# Side-chain recognition between a minibinder and a PIN domain protein

The target was a PIN domain-containing protein from Bacteroidota: MEILSELVIVNITEEIKKHTIQIRKNSSLKLPDCIIAATSMALAIPLISADKQLSNLKGLNIILYEK

The starting design was a 93-residue minibinder: NMAKKVVKKVKKAYKKALKKVKKVVRRAKKAGSKSFSKKDILELIDITEDFTDATGPPMDALWDQAGGDEKKQKEVLDKLAKDNGFGTIMINN

Predicted starting complex, target first:
Amino acid sequence: MEILSELVIVNITEEIKKHTIQIRKNSSLKLPDCIIAATSMALAIPLISADKQLSNLKGLNIILYEK
Amino acid sequence: NMAKKVVKKVKKAYKKALKKVKKVVRRAKKAGSKSFSKKDILELIDITEDFTDATGPPMDALWDQAGGDEKKQKEVLDKLAKDNGFGTIMINN
């Protein structure tokens, strides 16, 4: 596993907007969490989180951490 | 105007969160680490949770004003993204 040395700021694209709307309709997640999950789905990049509620989202590849 | 107040609050919180994330990344790079430690990952998760806790209620309120109208919902996201790109910080592996 390599450390990638750069932060990438991902702007809200049309695909991310579509996922955000769908997630908001189908969950009780706060809007910021919807946007983050939508970004992970759109880019097909795993999401690292401690929020077990996110594991219920279809299409989200989550890596859960215990706090 | 509520929309302007929410956007301003979110942008301030986002800049604060981004600054903290950059500090964690720089610290990991300075230490020569090939991957984030568990401590670093938990710190990044805490930063994200603090951001969501601070911005979630006002963002939800602004979103709910759209009344389920997808065009208005997209406009909310555009307002949030304007100028600084309210977006997700991704760390490439």
């Amino acid at each position: 596993m390599e450390i990638l040395s750069e932060l990438v700021i991902v702007n809200i694209t049309e695909e991310i907007k579509k996922h955000t709307i769908q997630i908001r309709k189908n969950s009780s997640l706060k809007l910021p969490d919807c946007i983050i999950a939508a970004t992970s789905m759109a880019l097909a990049i795993p999401l690292i989180s401690a929020d077990k509620q996110l594991s219920n989202l279809k299409g989200l590849n989550i890596i859960l951490y215990e706090k | 105007n509520m929309a302007k107040k929410v956007v301003k609050k979110v942008k301030k919180a986002y800049k604060k969160a981004l600054k903290k994330v950059k500090k964690v990344v720089r610290r990991a790079k300075k230490a020569g680490s090939k991957s984030f430690s568990k401590k670093d990952i938990l710190e990044l998760i805490d930063i994200t949770e603090d951001f969501t806790d601070a911005t979630g209620p006002p963002m939800d309120a602004l979103w709910d004003q759209a009344g389920g109208d997808e065009k208005k919902q997209k406009e909310v996201l555009d307002k949030l993204a304007k100028d600084n790109g309210f977006g997700t910080i991704m760390i490439n592996n």

The site combined a strand edge, a helical face and a flanking patch. The binder's strand paired with target Val8 and Val10, while its first helix covered target Leu7 and Ile9. Its second and third helices lay over target Ile21, Leu31, Pro32 and Ile35, a nonpolar surface bordered by Lys17, Arg24, Lys25 and Lys30. The second helix also reached target Tyr65 and Lys67.

Structures and effects alike were computed, not measured, with each effect drawn from a comparison of predicted interfaces. Each mutant was made from the best design so far, the incumbent.

## 1. T55V, I89F and M90I

When T55V, I89F and M90I were introduced, the predicted complex was about as tight as before. Binder Val55 and Phe89 settled against target Pro32 and Leu7, respectively, and Ile90 kept the strand pairing while reaching target Leu43. The added nonpolar contact brought no net gain, and the starting design remained the incumbent.

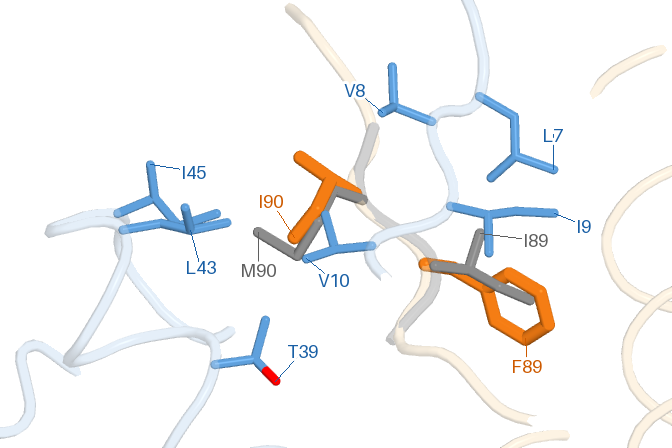
M90I and I89F beside target Leu7, Val8, Val10 and Leu43, with old side chains gray, new ones orange and target residues blue. In every panel, a dashed line is a polar contact in that particular model; the text follows the consensus of the predictions, so the two can differ.

## 2. K22E, F51Y and D78R

The K22E, F51Y and D78R mutant was predicted to bind about as tightly as the incumbent and was set aside. Binder Glu22 still rested on target Leu7, but Tyr51 only grazed target Pro32, and Arg78 gave up the salt bridge to target Lys17. A new bridge between binder Lys74 and target Glu14 may have compensated.

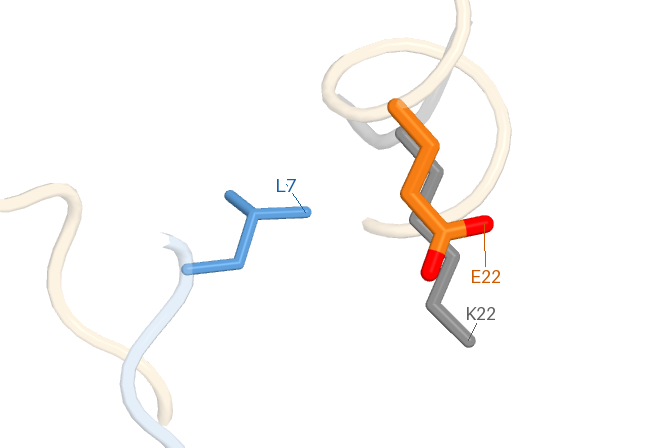
K22E beside target Leu7.

## 3. I45Y, A81F and I91W

The computed effect of I45Y, A81F and I91W on binding was strongly detrimental. Binder Tyr45 met target Lys67 in place of Tyr65, and neighboring Asp46 lost its salt bridge to that lysine. Binder Phe81 extended to target Ile35 while Phe86 left target Ile12, and binder Trp91 scarcely reached target Leu7. The larger rings may have crowded their neighbors, although none was tested alone.

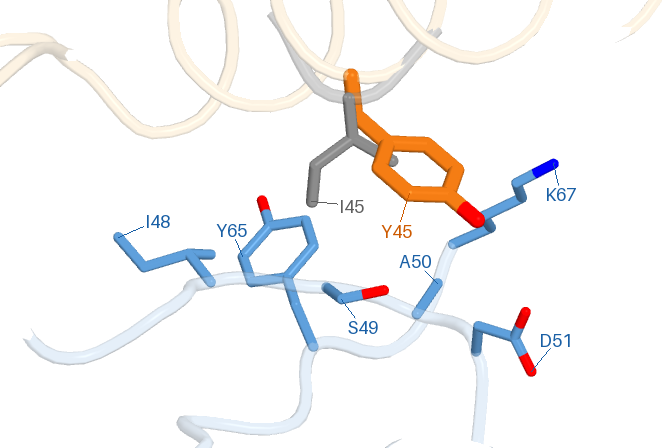
I45Y among target Ser49, Ala50, Tyr65 and Lys67.

## 4. W63Q

After W63Q, the predicted affinity was lower. In the binder's second helix, tryptophan had spanned target Ile21, Arg24 and Leu31, whereas glutamine reached only Leu31. A flexible amide was probably a poor replacement for a broad ring, which can lie against both aliphatic groups and arginine.

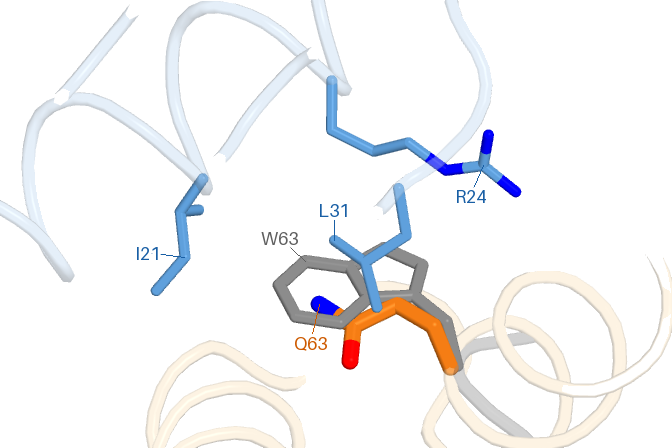
W63Q with target Ile21, Arg24 and Leu31.

## 5. G87Q

With G87Q in place, the modelled complex was essentially no tighter, and the incumbent stood. Glycine, in the loop before the binder's strand, had only brushed target Val10. Glutamine lay against target Ile9 and hydrogen-bonded to Asn11, but these additions brought no clear benefit.

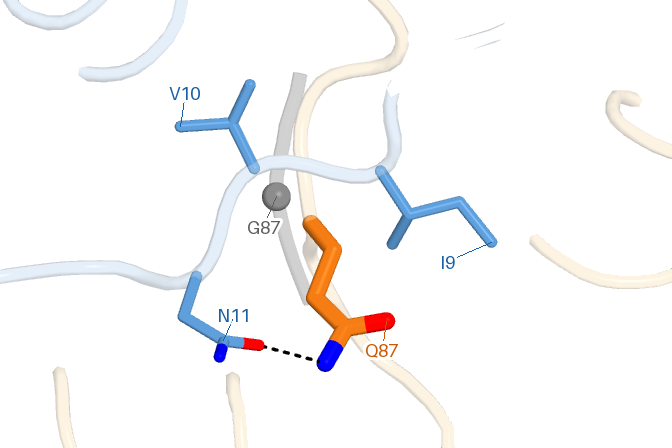
G87Q with target Ile9, Val10 and Asn11.

## 6. V21T, D78E and M90F

The V21T, D78E and M90F mutant was predicted to bind more tightly and became the incumbent. Binder Phe90 kept the backbone hydrogen bond to target Val8 and added Leu43 to its contacts with target Val10 and Ile45. Binder Glu78 retained the bridge to target Lys17 despite approaching Glu14, while binder Thr21 drew away from target Leu7.

The ring may have filled this nonpolar patch better than methionine. However, isoleucine had also reached target Leu43 without benefit, and no substitution here could be credited alone.

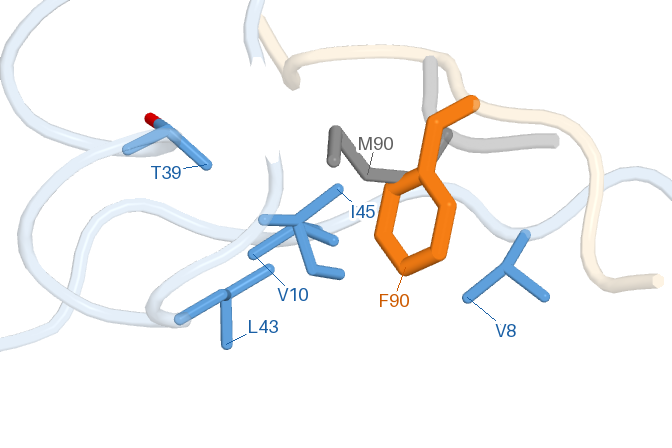
M90F among target Val8, Val10, Thr39, Leu43 and Ile45.

## 7. L77M

The predicted effect of L77M was neutral, and leucine stayed. In the binder's third helix, methionine kept contact with target Lys17 and Thr20 but exchanged Leu31 and Ile35 for Ile12 and Ile21. One set of nonpolar partners apparently served as well as the other.

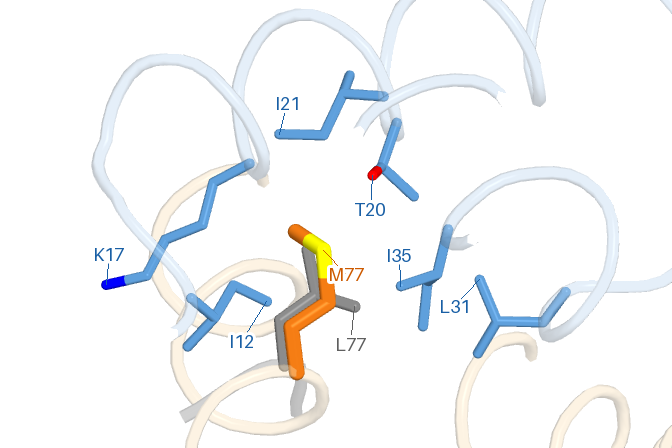
L77M among target Ile12, Lys17, Thr20, Ile21, Leu31 and Ile35.

## 8. G87Q

After G87Q was made again, now alongside V21T, D78E and M90F, the predicted affinity was higher, and the substitution was carried forward. Glutamine rested on target Ile9, which glycine had hardly reached, and binder Phe86 shifted from target Ile12 to Pro32. The benefit seemed to depend on the surrounding sequence, in a way the contacts did not explain.

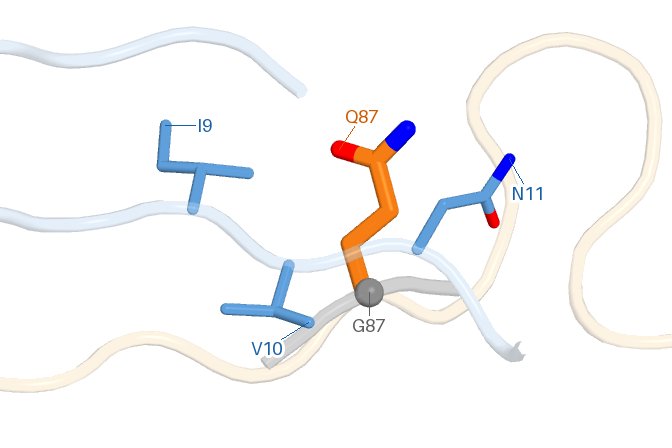
G87Q beside target Ile9, Val10 and Asn11.

## 9. Y14H, Q73E and L77E

When Y14H, Q73E and L77E were introduced, the modelled complex was weaker. Binder His14 made no lasting contact, and Glu73 stayed on target Ile21. Binder Glu77 gained a hydrogen bond to target Thr20 but lost Leu31 and placed a charge beside target Ile12 and Ile35. Stripping water from that carboxylate was a plausible cost, though it was not isolated.

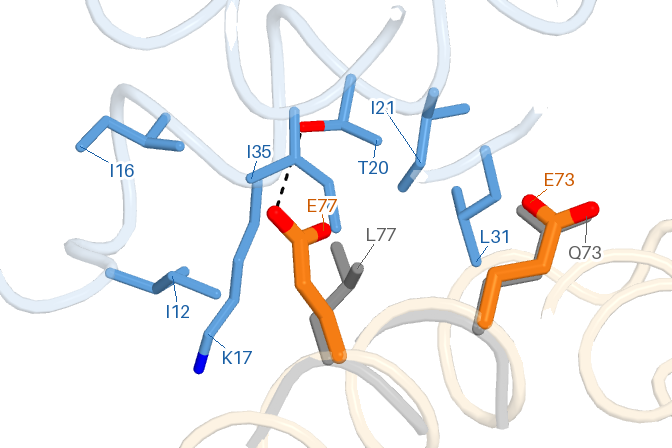
L77E and Q73E with target Ile12, Lys17, Thr20, Ile21 and Ile35.

## 10. S33K, M59A and T88V

The S33K, M59A and T88V mutant was predicted to bind less tightly than the incumbent. Binder position 33 remained off the interface, and Ala59 still met target Leu31 and Pro32. Binder Val88, lacking threonine's hydroxyl, lost the hydrogen bond to target Thr39, along with the backbone pairing to Val10 and contact with Ile36. A loosened strand was a likely cause, although shortening binder Met59 may have contributed.

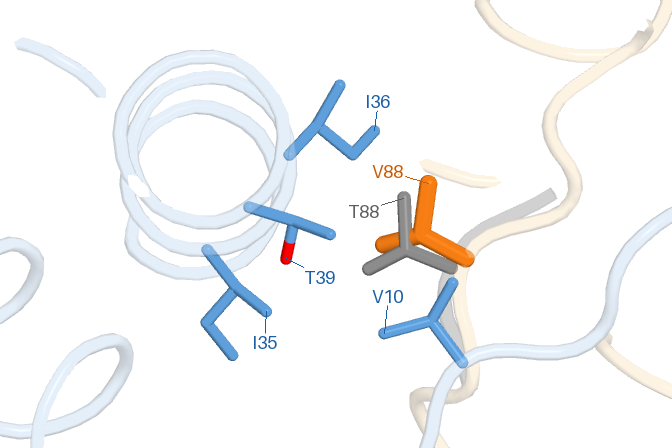
T88V with target Val10, Ile35, Ile36 and Thr39.

## 11. A17Q

The computed effect of A17Q was neutral, and it was not retained. Neither alanine nor glutamine at this position in the binder's first helix engaged the target steadily, which probably explained the indifference.

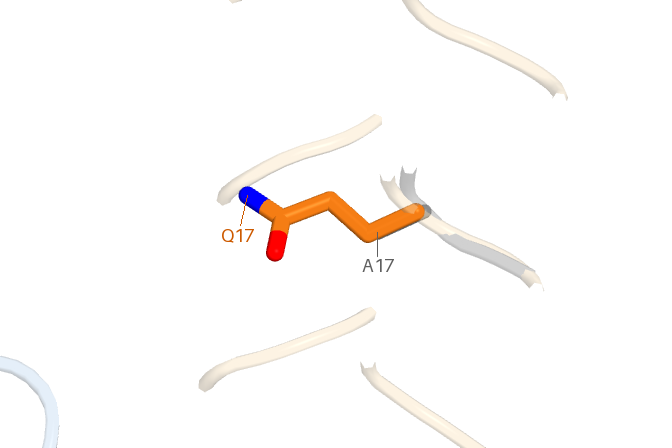
A17Q, with no target residue near enough to be drawn.

## 12. K38S, L42A and D53W

After K38S, L42A and D53W, the expected affinity was far lower. Binder Ser38 hydrogen-bonded to target Tyr65, but the packing that Lys38 and Leu42 had supplied against that residue largely vanished. Binder Trp53 forfeited the salt bridge to target Lys30 and found no new partner, and the first helix lost contacts with target Leu7 and Ile9. The new hydrogen bonds apparently could not repay these combined losses.

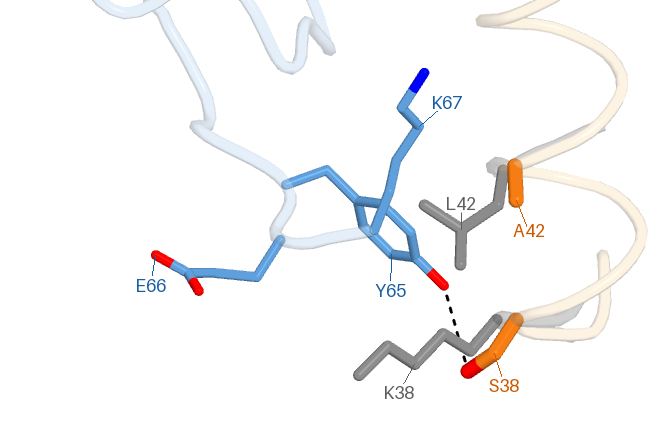
K38S and L42A beside target Tyr65, Glu66 and Lys67.

## 13. W63F

When W63F was introduced, the predicted complex was about as tight, and tryptophan stayed. Phenylalanine lost target Ile21 but held both Arg24 and Leu31. Since glutamine had also lost Arg24 and fared worse, an aromatic face against that arginine seemed to matter more than tryptophan's full reach.

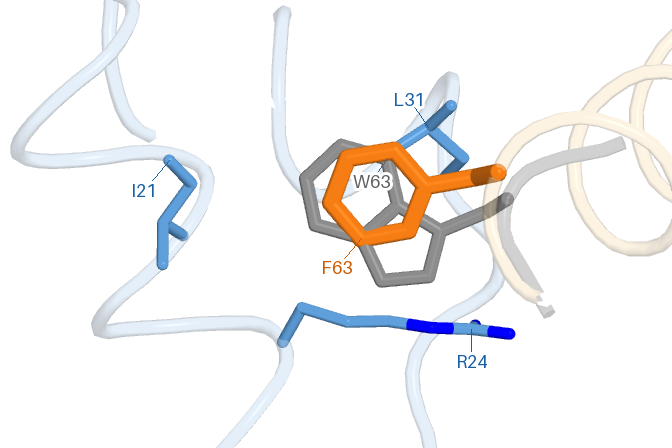
W63F with target Ile21, Arg24 and Leu31.

## 14. Y14N, L44Y and P57D

The Y14N, L44Y and P57D mutant was predicted to bind more tightly than the incumbent and replaced it. Previously idle positions in the binder's second helix joined the interface: Tyr44 lay against target Ile48, and Asp57 formed a salt bridge with target Lys30. Binder Thr52 also regained a hydrogen bond to target Asp33, while binder Asn14 stood clear of the target.

Longer reach and complementary charge could both have helped, as could removing a proline from the helix, but their shares were not separated.

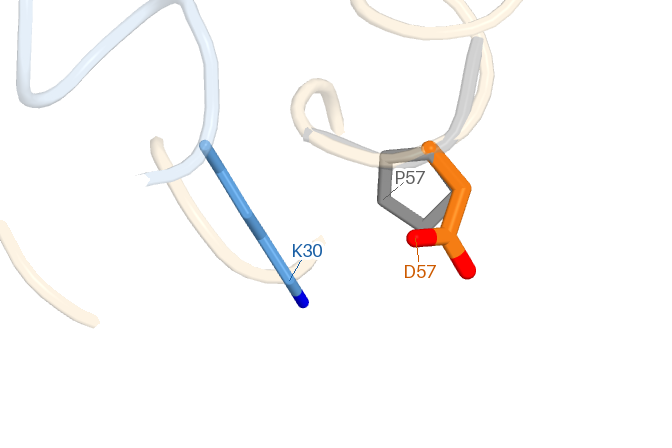
P57D beside target Lys30.

## 15. I41Y, A81Q and N93K

The modelled effect of I41Y, A81Q and N93K was neutral, leaving the incumbent in place. Binder Tyr41 kept target Ile48 and Tyr65 as partners, Gln81 stayed on target Ile12, and the binder's terminal residue lost only glancing contacts. The larger side chains appeared to fit without finding anything new.

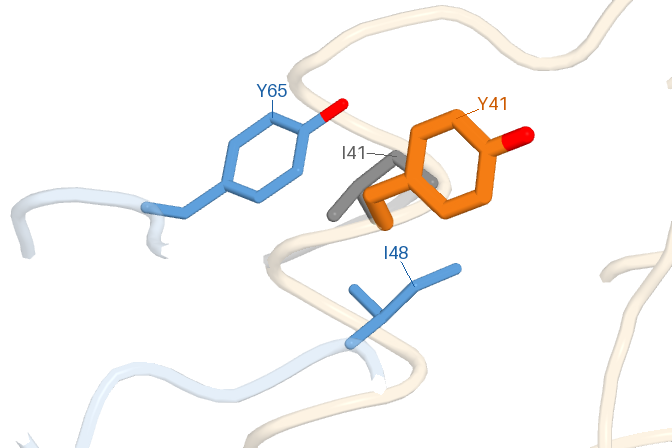
I41Y with target Ile48 and Tyr65.

## 16. I41M

After I41M, the predicted affinity was about the same, and isoleucine stayed. Methionine touched target Ile48 and Tyr65, just as isoleucine and tyrosine had. This patch seemed to accept nonpolar bulk in several shapes.

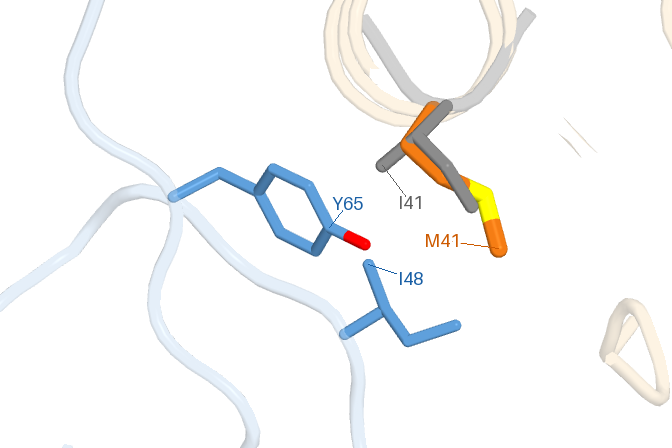
I41M with target Ile48 and Tyr65.

## 17. L18I, V25M and K74M

When L18I, V25M and K74M were introduced, the computed complex was little different in strength, and none was kept. Binder Ile18 remained on target Ile9, Met25 extended from target Leu7 to Glu6, and Met74 touched target Lys17 as well as Ile21. Losses elsewhere, including binder Ile41's contact with target Ile48, may have offset the additions.

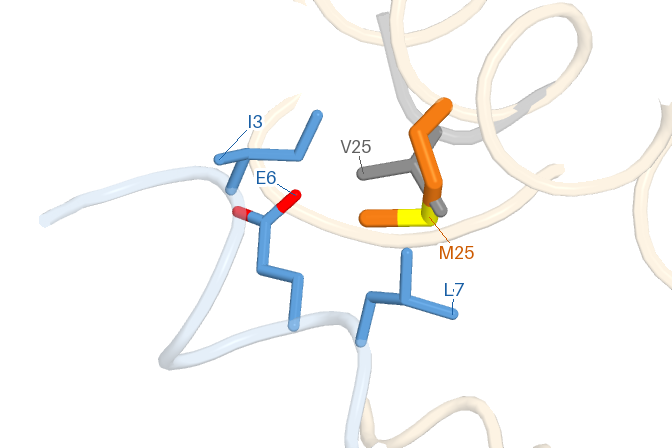
V25M beside target Ile3, Glu6 and Leu7.

## What the target wanted from a binder

The best design was mutant 14, which carried Y14N, V21T, L44Y, P57D, D78E, G87Q and M90F and was predicted to bind far better than the start.

Its sequence was: NMAKKVVKKVKKANKKALKKTKKVVRRAKKAGSKSFSKKDILEYIDITEDFTDATGDPMDALWDQAGGDEKKQKEVLEKLAKDNGFQTIFINN

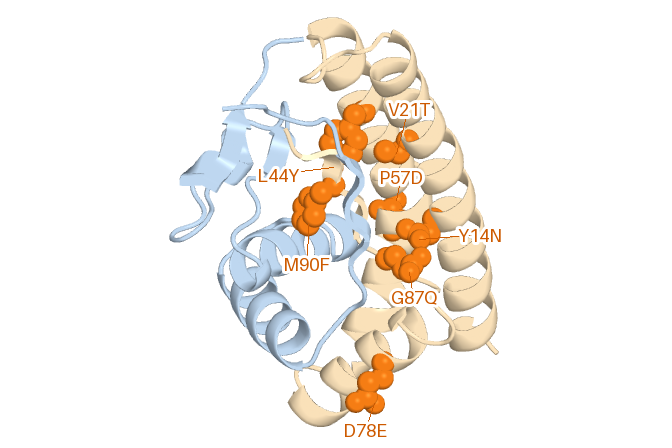
The final complex, with the target pale blue, the binder pale orange and side chains that differ from the start as orange spheres.

The predictions favored a binder strand paired with target Glu6, Val8 and Val10. In the best design, binder Thr88 offered a hydroxyl to target Thr39, Phe90 set a ring against target Val10 and Ile45, and Gln87 covered target Ile9. Only glutamine's benefit was isolated, and it depended on the background.

On the helical face, the predictions favored an aromatic residue at binder position 63 and leucine or methionine at 77. Binder acids answered the target's basic residues: Asp57 met Lys30, Asp60 and Asp64 met Arg24, and Asp46 and Glu49 met Lys67. Around target Ile48 and Tyr65, the favored design offered substantial side chains, including binder Tyr44 and Ile45, with latitude at position 41.

The predictions disfavored glutamine at binder position 63. On the less certain evidence of combined substitutions, they also argued against a charge at 77, loss of the hydroxyl at 88, large rings together at 45, 81 and 91, and trimming 38 and 42 while removing the acid at 53. Added contact alone often left predicted binding unchanged.